# A nanobody against competence protein ComEA

The starting design is a nanobody (VHH) set against ComEA from Pelagibaculum spongiae, possibly a single domain of that protein. All structures and binding effects here are model predictions, and experiments might show otherwise.

Target: MATAESSTKSTLAQTAVQAESVIDINQASAEQIADALKGVGLSKAQAIVAYREVHGPFVKAEELIKVKGIGQSTVAKNIQRIQINLQ

Starting nanobody: EVQLVESGGGLVQPGGSLRLSCTTSTSVFRIFAMGWYRQAPGKQRELVASIFDDGTTFYADSMKGRFTISRDNARNTVFLEMNNLTTEDTAVYYCNARLRVGRRSYEEYWGQGTQVTVSS

Numbering is sequential along each chain, not by an antibody scheme. The nanobody's CDR2 lies against target helices, with F52 and F58 packing there while D53 and D54 form salt bridges to target K66. Framework Y37 and CDR3 N96 hydrogen-bond to target K60, in a loop whose V59 meets the nanobody's R98 and Y106.

## 1. F52R and F58G

In CDR2, F52 packs against target E62, E63 and K66, and F58 against target E62, Q72, V75, A76 and I79. The prediction is a much worse binder. No reliable pose emerges, plausibly because two broad packing surfaces vanish together.

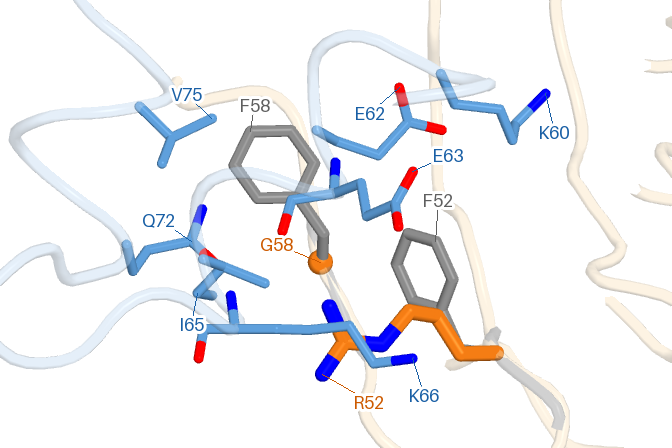
F52R and F58G overlaid on the starting pose near target E62, K66 and V75, with old side chains gray, new ones orange and target residues blue. Here and below, any dashes link polar atoms that lie close in one sampled model; the discussion ignores those that don't recur across predictions.

## 2. D53N and F58M

D53 pairs with target K66, and F58 covers the patch around target V75. Binding is expected to fall sharply relative to the start. The complex cannot be placed with confidence; asparagine lacks the charge, and flexible methionine may imitate a flat ring poorly.

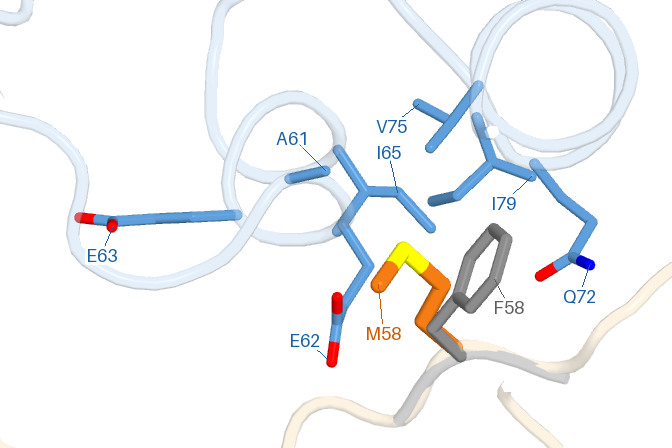
F58M overlaid on the starting pose near target E62, V75 and I79.

## 3. F52K and R104A

F52 rests on target E62, E63 and K66, while R104 in CDR3 only grazes target G56 and P57. The model marks this as probably a far worse binder. Its pose is uncertain, suggesting that a positive charge near the glutamates may not replace ring packing.

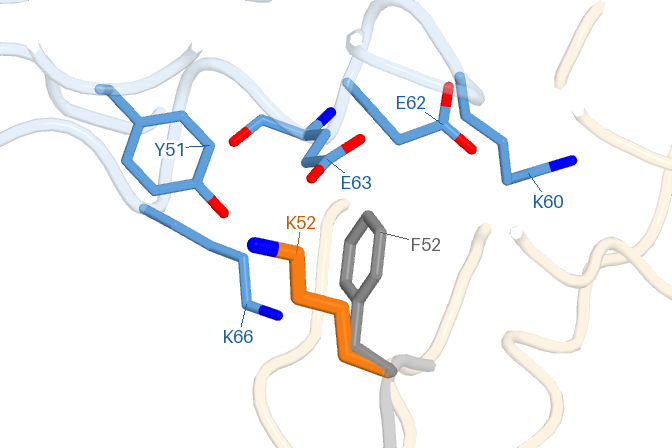
F52K overlaid on the starting pose near target E62, E63 and K66.

## 4. F52L and F58Y

Conservative substitutions replace both phenylalanines that flank target E62. The predicted consequence for complex formation is a large loss. With no dependable pose, one can only infer that shape matters: leucine is not flat, and tyrosine adds a hydroxyl to accommodate.

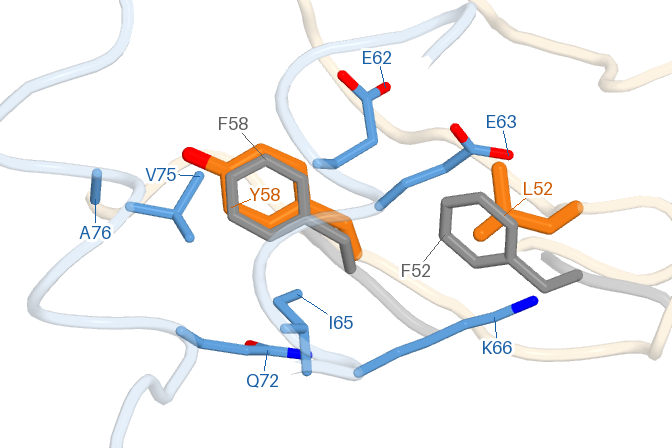
F52L and F58Y beside target E62, K66 and V75.

## 5. F52G and R104K

Glycine removes the ring lying on target E62, E63 and K66, while lysine keeps the charge near target P57. The result is a much worse predicted binder. No convincing complex forms, and the missing ring is the likelier cause.

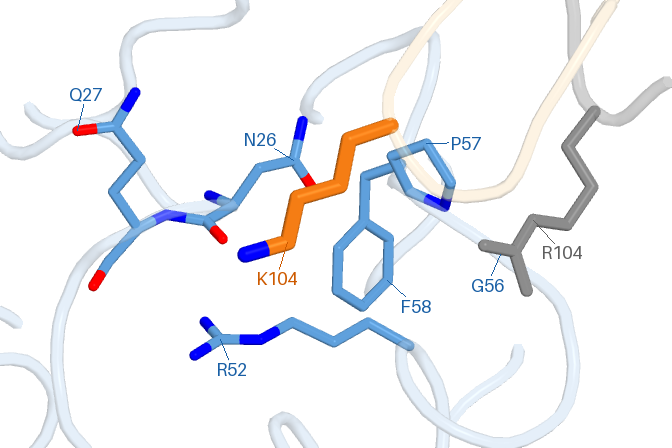
R104K overlaid on the starting pose near target G56 and P57.

## 6. F52N and F58R

Polar side chains replace the rings touching target K66 and V75, respectively. Binding is expected to drop far below that of the start. The pose is unresolved, perhaps because burying polar groups against aliphatic surfaces is costly.

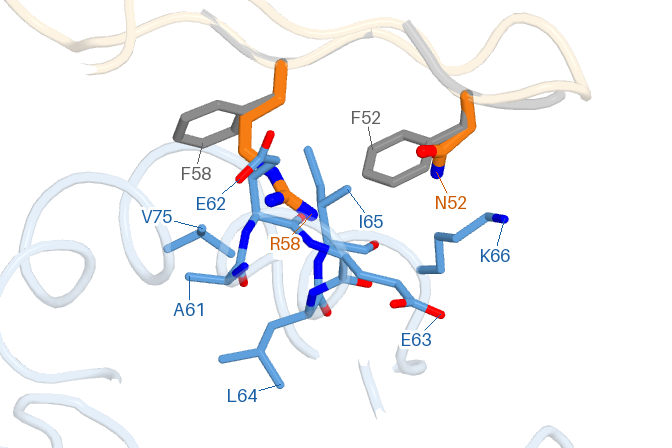
F52N and F58R overlaid on the starting pose near target E62, K66 and V75.

## 7. F52W and F58L

The ring on target E63 and K66 grows, while the one on target V75 and I79 becomes aliphatic. This is probably a far worse binder, by prediction. No trustworthy pose appears, so hydrophobic character alone seems insufficient.

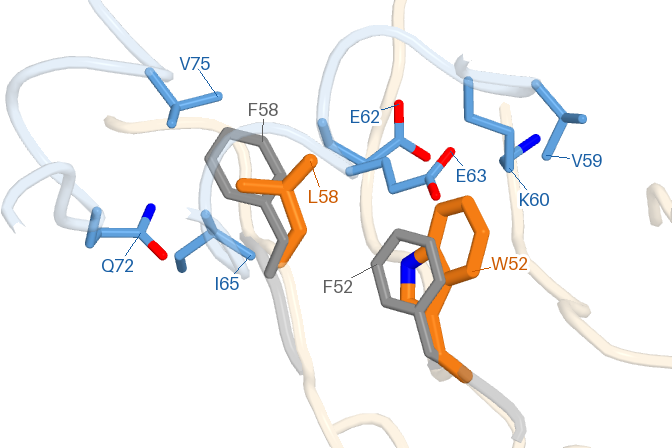
F52W and F58L overlaid on the starting pose near target E62, E63 and V75.

## 8. F58R and Y106N

F58 covers target V75, A76 and I79, and Y106 in CDR3 leans on target V59. The computed effect on complex formation is a heavy loss. The nanobody finds no clear placement, even with F52 intact, possibly because two nonpolar patches lose their cover.

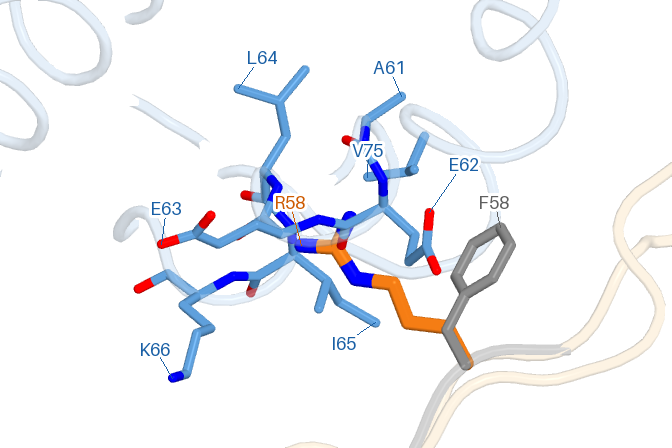
F58R overlaid on the starting pose near target E62, I65 and V75.

## 9. F32Y and D53F

F32 in CDR1 packs against target E63, and D53 pairs with target K66. The pair gives a much worse predicted binder. The binding mode is indeterminate; loss of the salt bridge is a plausible cause, though the added hydroxyl may contribute.

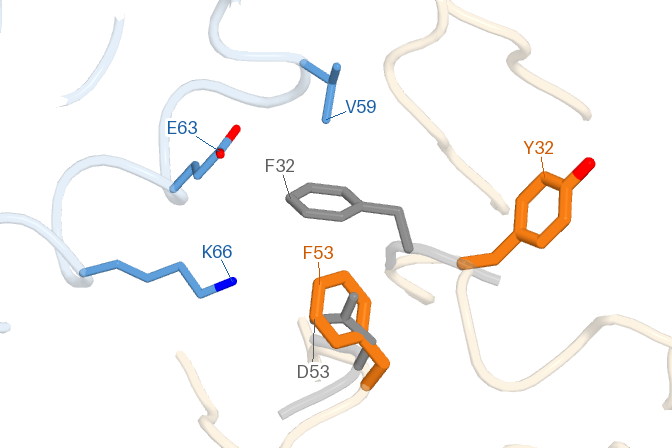
F32Y and D53F overlaid on the starting pose near target V59, E63 and K66.

## 10. F58L and R98F

F58 spans the patch around target V75, while R98 packs on target V59 and K60, close to the lysine's like charge. Binding is expected to decrease greatly. No firm pose results, and any relief of repulsion apparently fails to offset the smaller side chain at 58.

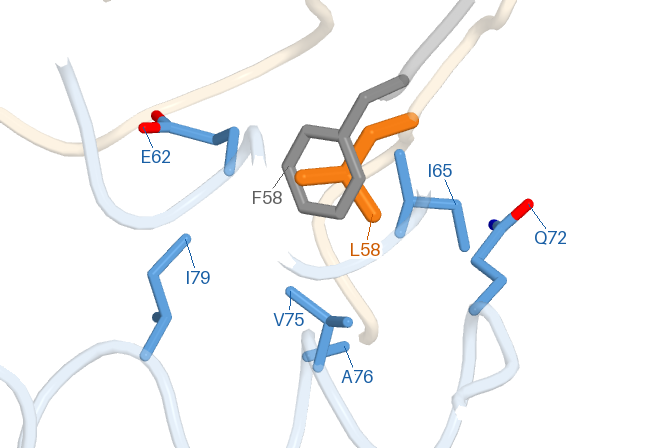
F58L beside target E62, V75, A76 and I79.

## 11. T56I and R98Y

T56 in CDR2 scarcely reaches target I65 and K66, and R98 sits against target V59 and K60. The model rates this as probably a far better binder. I56 now packs on target I65 and K66, while Y98 keeps the old packing and hydrogen-bonds to the backbone of target V59. Added nonpolar contact and removed repulsion could both help. This becomes the best design so far, and both substitutions carry forward.

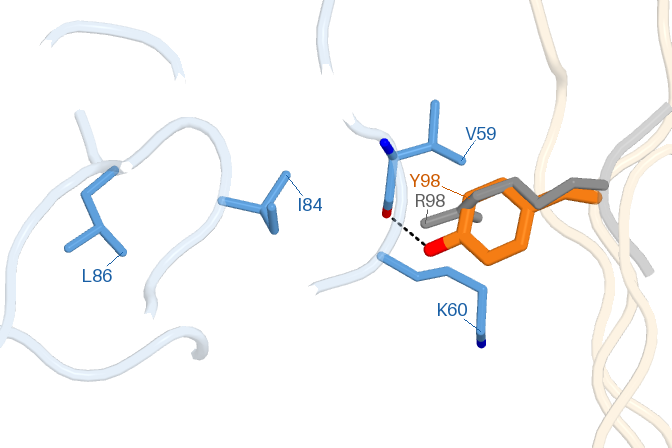
R98Y beside target V59, K60 and L86.

## 12. F32N and I56E

F32 now touches target V59 and E63, and I56 touches target I65 and K66. The predicted consequence is a loss against design 11. N32 retains only target V59, and E56 only target I65, forming no salt bridge with K66. The nanobody's D54 also trades its bridge to that lysine for packing. New contacts from Y98 to target L86 and R104 to target P57 apparently do not compensate.

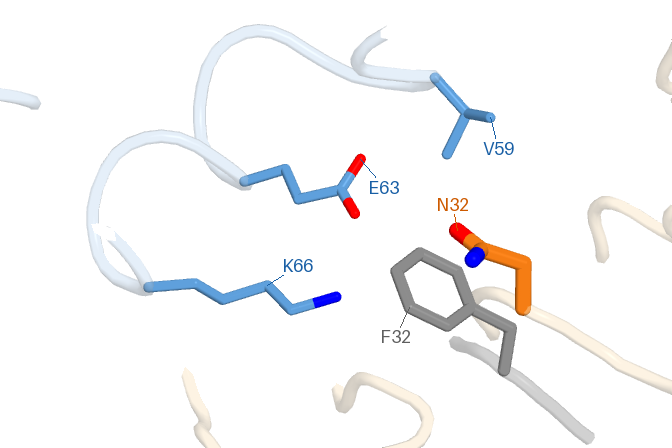
F32N beside target V59, E63 and K66.

## 13. F32Y and F52V

F32 lies on target V59 and E63, and F52 on target E62, E63 and K66. The prediction is a much worse binder than design 11. No credible pose remains; valine may be too short to fill the ring's place, though Y32 cannot be excluded as a cause.

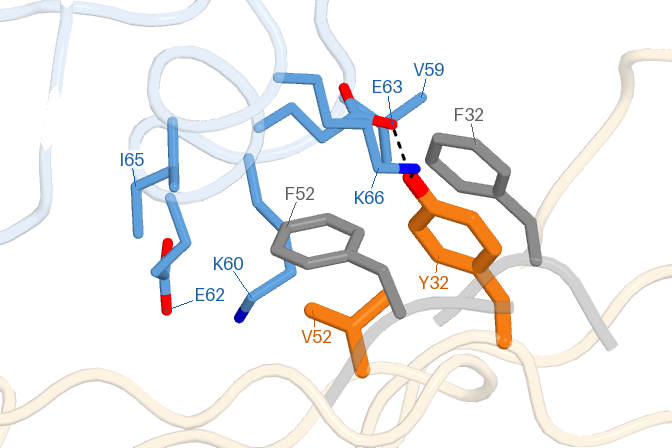
F32Y and F52V beside target V59, E62, E63 and K66.

## 14. V28I and A33S

In CDR1, V28 has no persistent target contact, and A33 now only brushes target K60. Binding is expected to rise greatly relative to design 11. Neither new residue holds a steady contact, so direct interactions do not explain the gain. Elsewhere, F52 reaches target I65, and Y98 packs against and hydrogen-bonds to target E63, while F32 loses its packing, as does S50 on target E62. The loops may settle differently. Both substitutions join the best design so far.

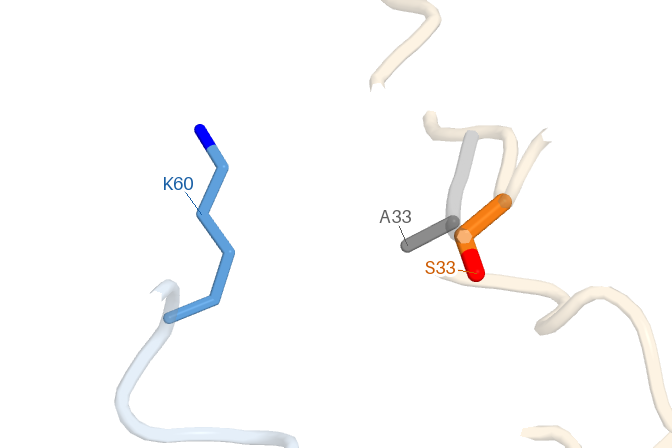
A33S beside target K60.

## 15. F58L and R100K

F58 covers target E62, I65, Q72, V75, A76 and I79, and R100 in CDR3 hydrogen-bonds to the backbone of target P57. The model judges this probably far worse than design 14. L58 loses target Q72, A76 and I79. K100 adds a salt bridge to target E63, a backbone bond to H55 and packing on V59. However, the nanobody's Y98 leaves target E63, and its Y37 switches from target K60 to E62. The new polar contacts seem not to repay these losses.

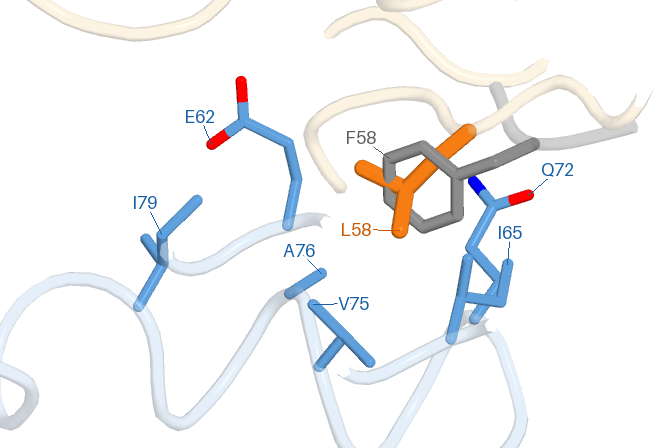
F58L beside target E62, I65, V75 and I79.

## 16. Y98A and Y106N

Y98 engages target V59, K60 and E63, and Y106 packs on target V59 and L86. The predicted consequence is a large loss against design 14. A98 hardly reaches the target; N106 keeps target V59 and bonds to the backbone of target F58, but loses L86. The nanobody's R103 also lets go of target E53 and G56. Although CDR2 regains contacts with target E62 and K66, the loop around target V59 probably needs more cover than small residues give.

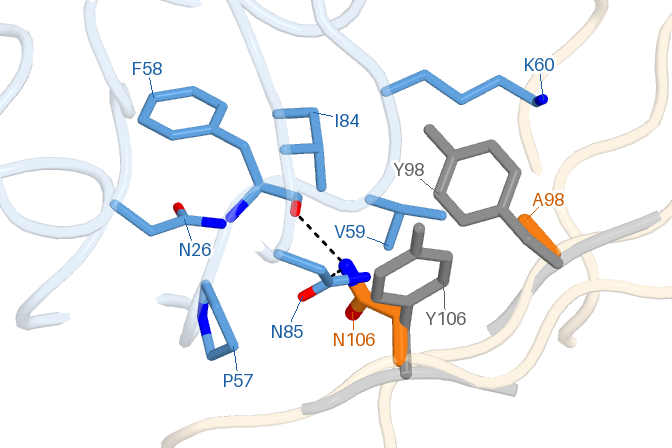
Y98A and Y106N near target F58, V59 and K60, with the old binder overlaid on the new pose.

## What the target asks of a binder

Design 14 is the best overall, predicted to bind far better than the start through a confidently modelled interface. It carries V28I, A33S, T56I and R98Y.

Final nanobody: EVQLVESGGGLVQPGGSLRLSCTTSTSIFRIFSMGWYRQAPGKQRELVASIFDDGITFYADSMKGRFTISRDNARNTVFLEMNNLTTEDTAVYYCNAYLRVGRRSYEEYWGQGTQVTVSS

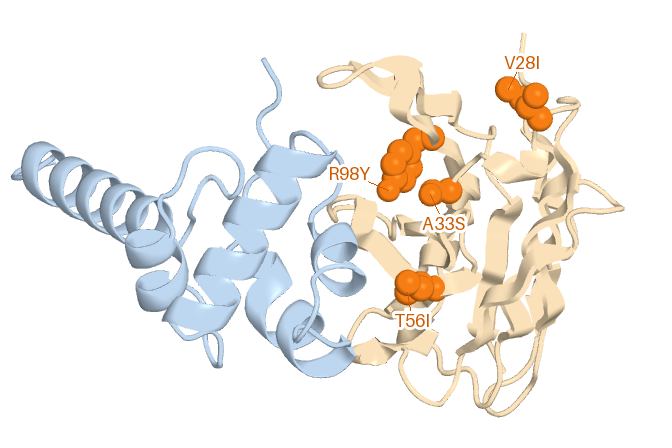
The final complex, with the target pale blue, the nanobody pale orange and the substituted side chains as orange spheres.

Since substitutions always come in pairs, individual roles remain inferences. The predictions favor phenylalanine at nanobody positions 52 and 58, packing over target E62, I65 and the neighboring helical surface. They favor tyrosines at 98 and 106 over target V59, and an acidic residue at 53 facing target K66. Target K60 takes a hydrogen bond from the nanobody's Y37 and a salt bridge from its E108, while target E62 bonds to its S50. The nanobody's I28, S33 and I56 belong to the favored combination, although none is among the final direct contacts.

The predictions disfavor every design that replaces either CDR2 phenylalanine, even conservatively. They also argue against shrinking both CDR3 tyrosines, removing the charge at 53, or trading close packing for polar side chains.